# A minibinder against ribosome-binding factor A

The target was ribosome-binding factor A from the Bacteroidota/Chlorobiota group, and the starting design was a 74-residue minibinder.

Target sequence: MGHRVERLASQIKDELSMIMLLKYSNSPFGMITITGVRLTADLRLAKVYFSVFERTKRKEALEKVNNDTPAIRHELASKIRVRFMPELRFYIDDTADQVEKIEKLLKEIHKNDNQVGNELSGN

Starting design: MLFPVKLKGKKLKDFPPKMYIKDDNIIYLSPPLKYRGKYRIFFQVKSKKGSKNISFEELKKIAEELGLELIKLQ

Predicted starting complex, target first:
């Protein structure tokens, strides 16, 4: 059960990544990158996380993708053989922004700790 | 415009997506994506003020500087 869910989620990520790259290759919001797919255990819902480099374009990208979801799901169904294609729900992934924030904070801590020894696991 | 690229000696999974600005062009590098049974990285180029400024030869040069090779799909 767990292996089947993981395998299907991986297939969805692979196929959706290419579908969306082609579909939005000329978009005003730039490249869409799928960063993760979480499939529910009953295989009825796939949560698809994606990022867009330009922060100011992310809402626009999400709105366009939401409007296009039926077409995207239809195309995905032609690429993956399953008895029931899960519903797709798309979410913005801002993890890279959060990592950047943390890295900046760590740099400030290291500057303040120049006189006191400190060790952290690498990033 | 999309242009597939091949890695020169770099590991596929160590290549995160990237964005570059060169002159009037925004150049995106995709993460490795499965295309025709193989993992490929794609340049996505978005030009301002029309289409001049980046030729195929310029893109090829940029790819080489990044340790990548533009390929023509048949």

The binder's strands lay against a target helix carrying D14, S17, M18, L21 and L22. They also covered the target's loop from S25 to M31 and reached its T33 and F53. All structures and binding effects here were predicted by computation, and none was measured. Each candidate was built from the working design, the best so far, and compared with it. Residues belong to the binder unless assigned to the target.

## The strands facing the helix

The first candidate combined L2S, Y28F and L33F. L2 had rested against target L21, L22 and S25, Y28 against target G30, M31 and F53, and L33 against target S17, M18 and L21. Predicted binding dropped sharply, and no reliable pose emerged. Serine may have withdrawn nonpolar cover, or phenylalanine crowded the helix, but the effects could not be separated.

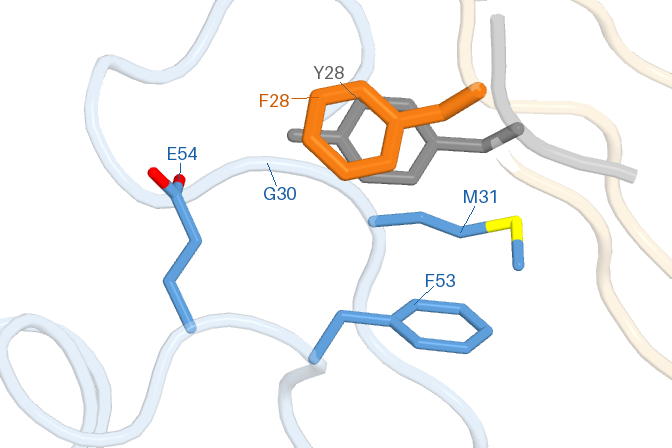
Y28F laid onto the earlier pose near target G30, M31, F53 and E54, with the old side chain gray, the new orange and target residues blue. In every panel, a dashed line is a polar contact in that particular model; only those that persist from model to model count as bonds in the text.

Next, L33V shortened that helix-facing leucine, while K48E reversed a loop charge with no steady target contact. The modelled complex was about as tight as before, and the starting design stayed. V33 kept the leucine's partners, suggesting that a smaller nonpolar side chain sufficed. M1 gained a backbone hydrogen bond with target S25.

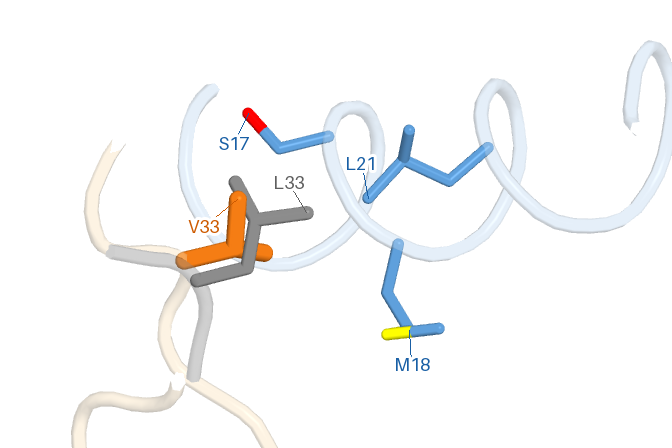
L33V beside target S17, M18 and L21.

L2R, L29R and K34R followed. L2 had met the target's helix leucines, L29 had grazed target M31, and K34 had lain against target D14. Predicted affinity turned out much lower, with no dependable placement. A charge beside the target's leucines was a plausible cost, consistent with the earlier result for polar serine at position 2.

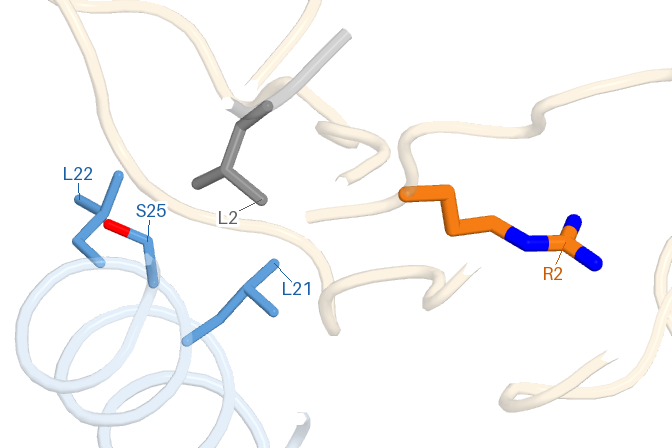
L2R laid onto the earlier pose near target L21, L22 and S25.

P17A, P31S and L33Q replaced a loop proline touching target T33 and F53, another touching target T33, and the leucine on the helix. Carrying these, the binder was impaired in predicted binding. A17 kept its partners, but S31 only brushed target T33, Q33 retained just target L21, and Q44 stopped resting against target S25. Glutamine's polar amide probably suited the helix less than leucine or valine.

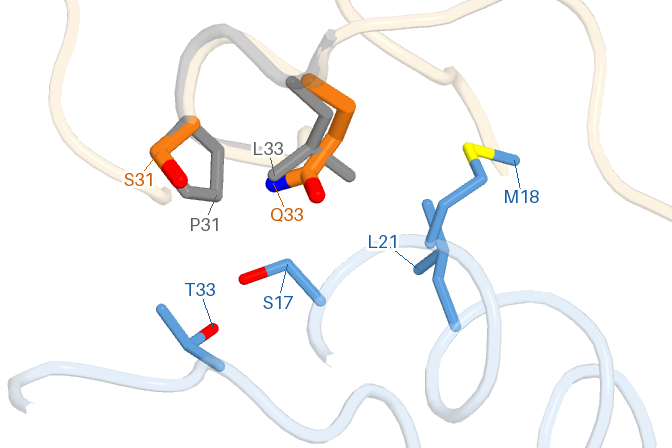
L33Q and P31S with target S17, M18, L21 and T33.

## Around target F53 and along the helix

M19V shortened a methionine lying against target F53. It came with S51V and I71F, at positions without steady target contact. With these mutations, affinity was expected to fall steeply. The binder could not be placed with confidence. Valine may have lacked the reach to F53, though the other mutations could have disturbed the fold.

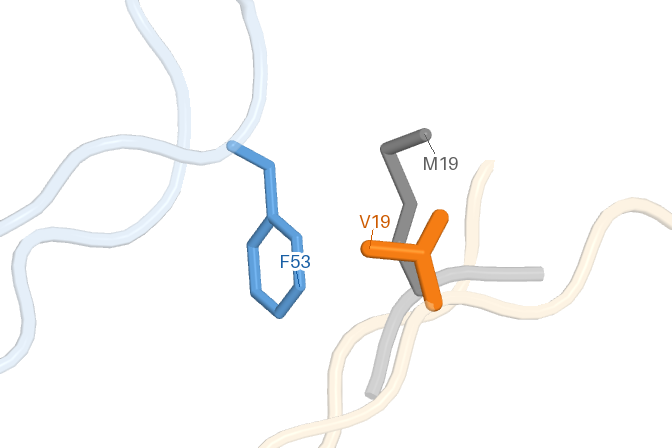
M19V laid onto the earlier pose beside target F53.

P16K changed a loop proline with no steady contact, and L33V again trimmed the leucine against target S17, M18 and L21. Predicted binding improved, and this became the working design. V33 held the same partners, K16 reached target E119, and S30 came against target L21. Since L33V had brought no gain alongside K48E, the lysine near an acidic residue was a plausible contributor, though it was never tested alone.

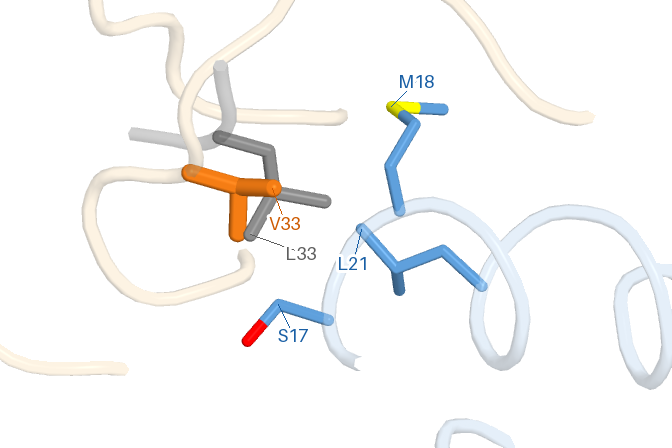
L33V against target S17, M18 and L21.

K16Y and V33Y put tyrosines at the lysine near target E119 and the valine on the helix. Computed binding dropped heavily, leaving no trustworthy pose. As with phenylalanine earlier, an aromatic ring may have been too bulky at position 33, although the lysine's charge was also gone.

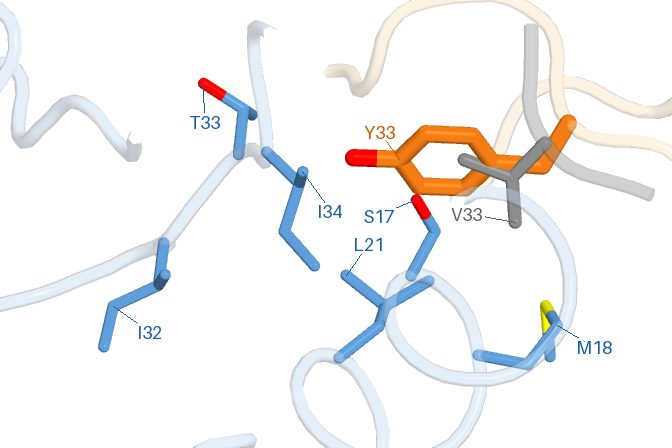
V33Y near target S17, M18, L21, I32, T33 and I34.

The next candidate carried K34R, Y39L and F42Y. K34 had touched target D14, Y39 had hydrogen-bonded to it, and F42 had covered target M18 and L21. The predicted complex was far looser. R34 and Y42 kept their partners, but L39 had no steady contact, the pose shifted, and V33 lost target M18. The missing hydrogen bond, or a new hydroxyl on a nonpolar patch, could have been responsible.

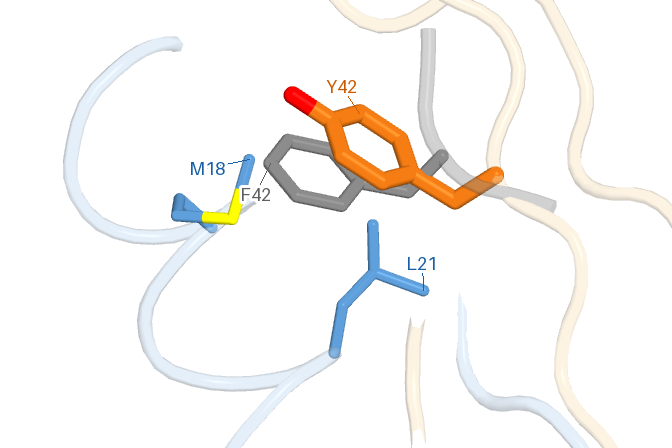
F42Y beside target M18 and L21.

P17T, P31N and K34R altered residues resting on target F53, T33 and D14, respectively. Computed affinity came out lower. All kept those partners, while Y28 lost the hydrogen bond it made to target E54 in the working design. The contacts explained little, but replacing the same prolines had also accompanied an earlier decline, so their rigidity may have mattered.

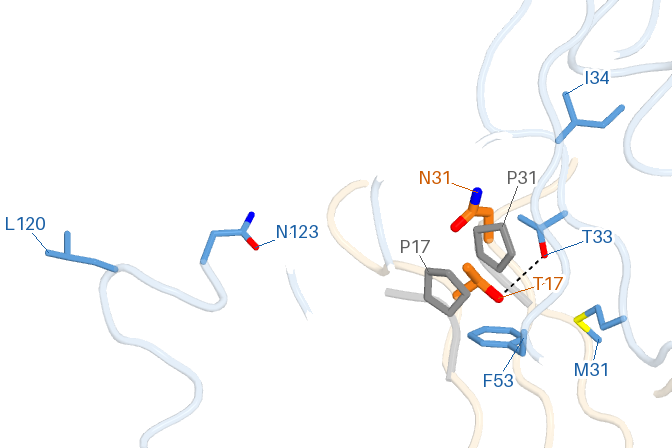
P17T and P31N near target M31, T33, I34, F53, L120 and N123.

P17R, K18A and Y28R came next. P17 had touched target F53, and K18 had skimmed target F53, N118 and E119. Y28 had covered target G30, M31 and F53 while bonding to target E54. This binder was severely impaired in modelled binding and had no credible pose. Flexible, charged arginines were probably poor substitutes for rings on this largely nonpolar surface.

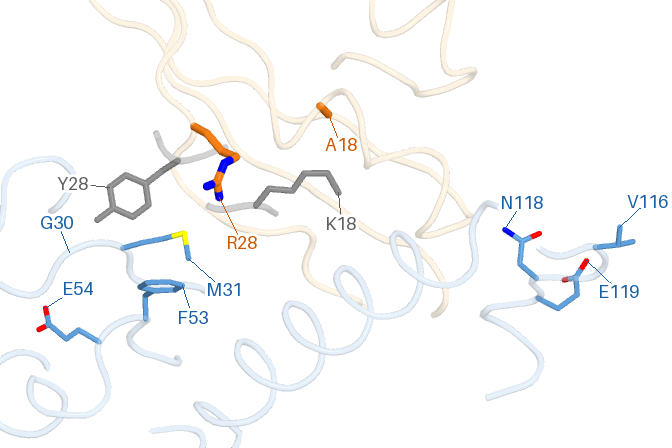
Y28R and K18A near target G30, M31, F53, E54, V116, N118 and E119.

K18Q and L29Q changed that lightly engaged lysine and a leucine that brushed target M31 and F53. Affinity was expected to hold steady, and the working design was kept. Q18 still grazed target F53 and Q29 kept its faint contacts, while M1 gained backbone hydrogen bonds with target S25 and N26. Both positions seemed peripheral enough to accept a polar amide.

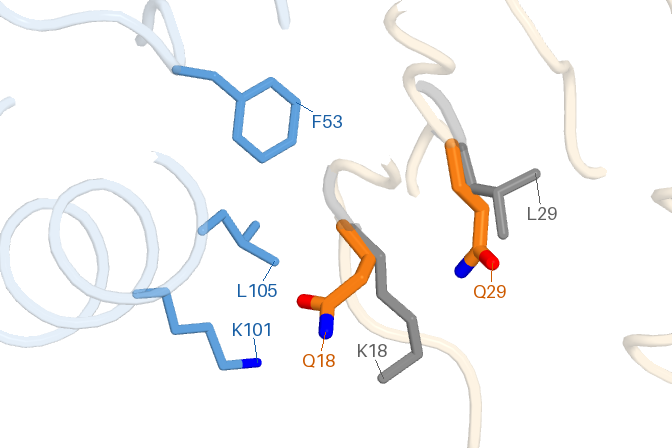
K18Q and L29Q, with the old binder laid onto the new pose, near target F53, K101 and L105.

## The sheet and its adjoining loops

I26S, P31Q and L73M replaced an isoleucine marginally touching target E54, the proline on target T33, and a leucine without steady contact. Predicted binding was greatly reduced, and the placement was uncertain. Losing the proline again was one possible cause. Another was that serine supported the strand less well than isoleucine.

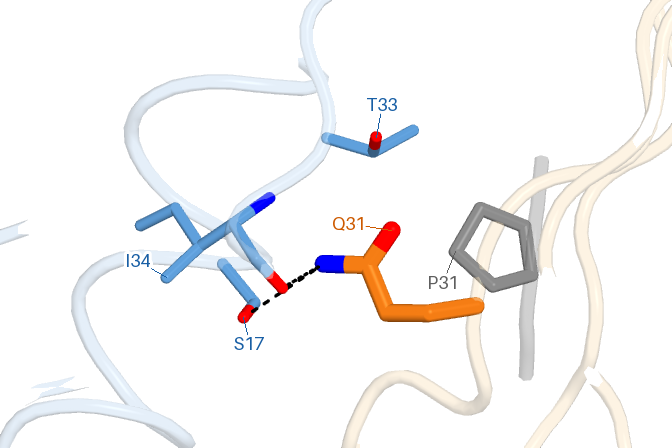
P31Q near target S17, T33 and I34.

Y20N changed a strand residue with no steady target contact, and F42I removed the ring over target M18 and L21. Modelled binding dropped sharply, without a reliable pose. Isoleucine may have covered the helix less fully than phenylalanine, or asparagine may have weakened the binder's sheet.

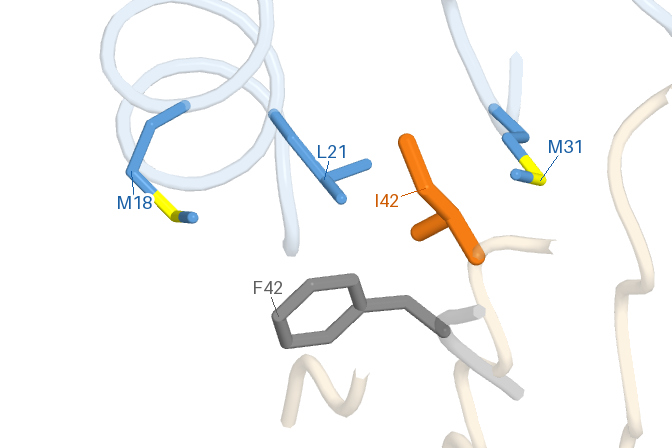
F42I near target M18, L21 and M31.

Y28Q, L29F and Y35R replaced the tyrosine spanning target G30, M31, F53 and E54, its lightly engaged neighbor, and the tyrosine against target M18. The complex was predicted to be much looser, and no convincing arrangement appeared. Both tyrosines had presented flat rings to nonpolar side chains, which glutamine and arginine probably could not match.

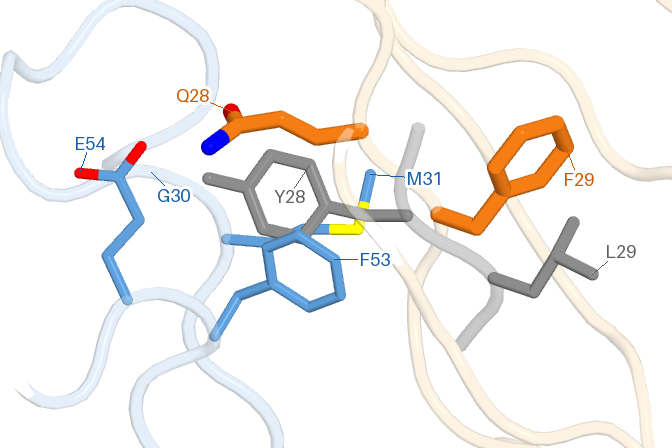
Y28Q and L29F near target G30, M31, F53 and E54.

Y35R was then paired with K48E, changing the ring on target M18 and the loop lysine without steady contact. Predicted affinity turned out far lower, with no secure placement. K48E had been tolerated alongside L33V, so suspicion fell mainly on exchanging a ring for a charge beside the target's methionine.

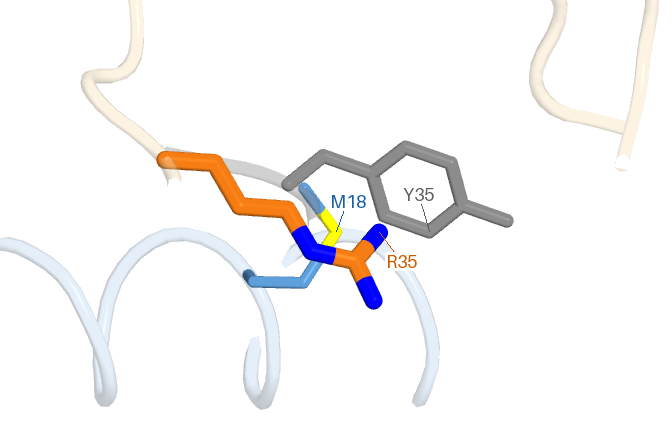
Y35R beside target M18.

K18A, M19V and S30N altered the peripheral lysine, the methionine on target F53, and a loop serine touching target L21 and M31. The binder was strongly impaired in computed binding, and its pose was unresolved. The repeat with M19V supported a need for reach at position 19, but K18A had also featured in a large decline, and asparagine might have crowded the loop.

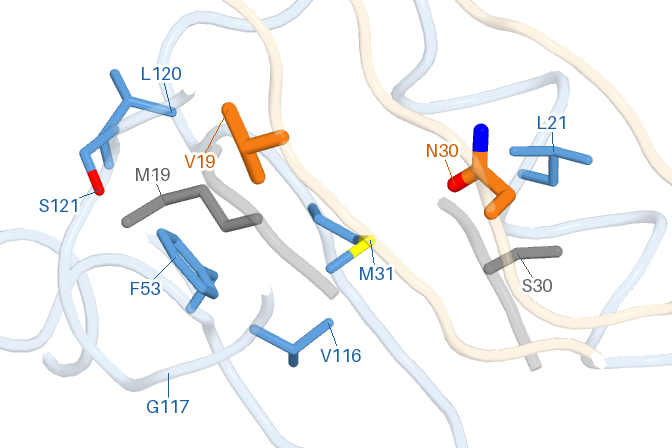
M19V and S30N near target L21, M31, F53, V116, G117, L120 and S121.

P4M and K22Y changed strand positions with no steady target contact. They came with K46R, at a lysine that hydrogen-bonded to the backbone of target S27 in the working design. Affinity was predicted to rise greatly, and all these mutations were kept. R46 lay against target P28, hydrogen-bonded to its backbone and formed a salt bridge with target E54, despite the like charge of target K57 nearby. The pose shifted, S30 left target L21, and M1 made backbone hydrogen bonds with target S25 and N26.

Arginine's broad charged end plausibly linked the target's loop and E54. The M1 bonds had appeared earlier without a gain. M4 and Y22 still made no steady contact but could have helped through the fold, so K46R could not take sole credit.

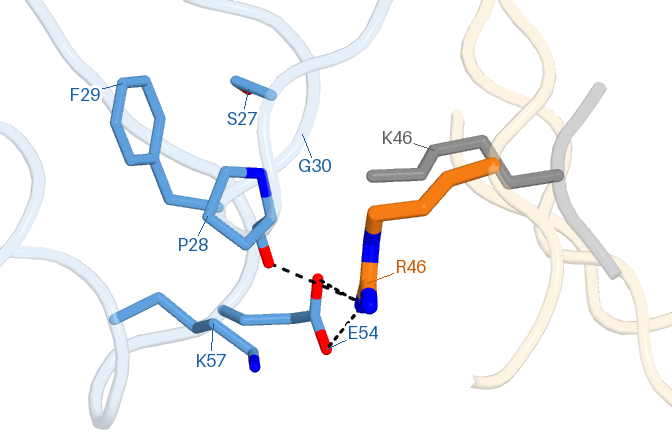
K46R with target S27, P28, F29, G30, E54 and K57.

## The resulting interface

That candidate was the best overall, carrying P4M, P16K, K22Y, L33V and K46R. It was predicted to bind far better than the starting design, with a confidently modelled interface.

Final design: MLFMVKLKGKKLKDFKPKMYIYDDNIIYLSPPVKYRGKYRIFFQVRSKKGSKNISFEELKKIAEELGLELIKLQ

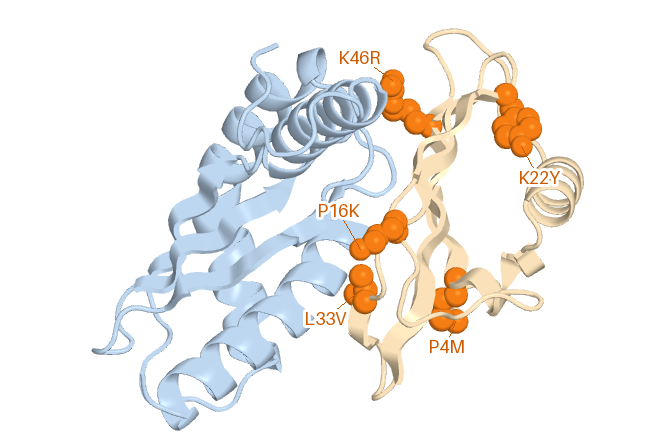
The final complex, with the target pale blue, the binder pale orange and side chains differing from the start as orange spheres.

Because mutations came in groups, the preferences at single positions remained inferences. Against the target's helix around M18 and L21, the predictions favored nonpolar cover: leucine at binder position 2, valine or leucine at 33, tyrosine at 35 and phenylalanine at 42. Around target M31, T33 and F53, they favored Y28, the long M19, and prolines at 17 and 31.

Polar contacts completed the favored interface. M1 and Q44 hydrogen-bonded to the target's loop region around S25, R46 to the backbone of target P28, and both Y28 and R46 engaged target E54. K34 lay against target D14.

The predictions argued against polar or charged replacements at 2, 28 and 35, aromatic bulk or glutamine at 33, shortening M19, and replacing F42 or the contacting prolines.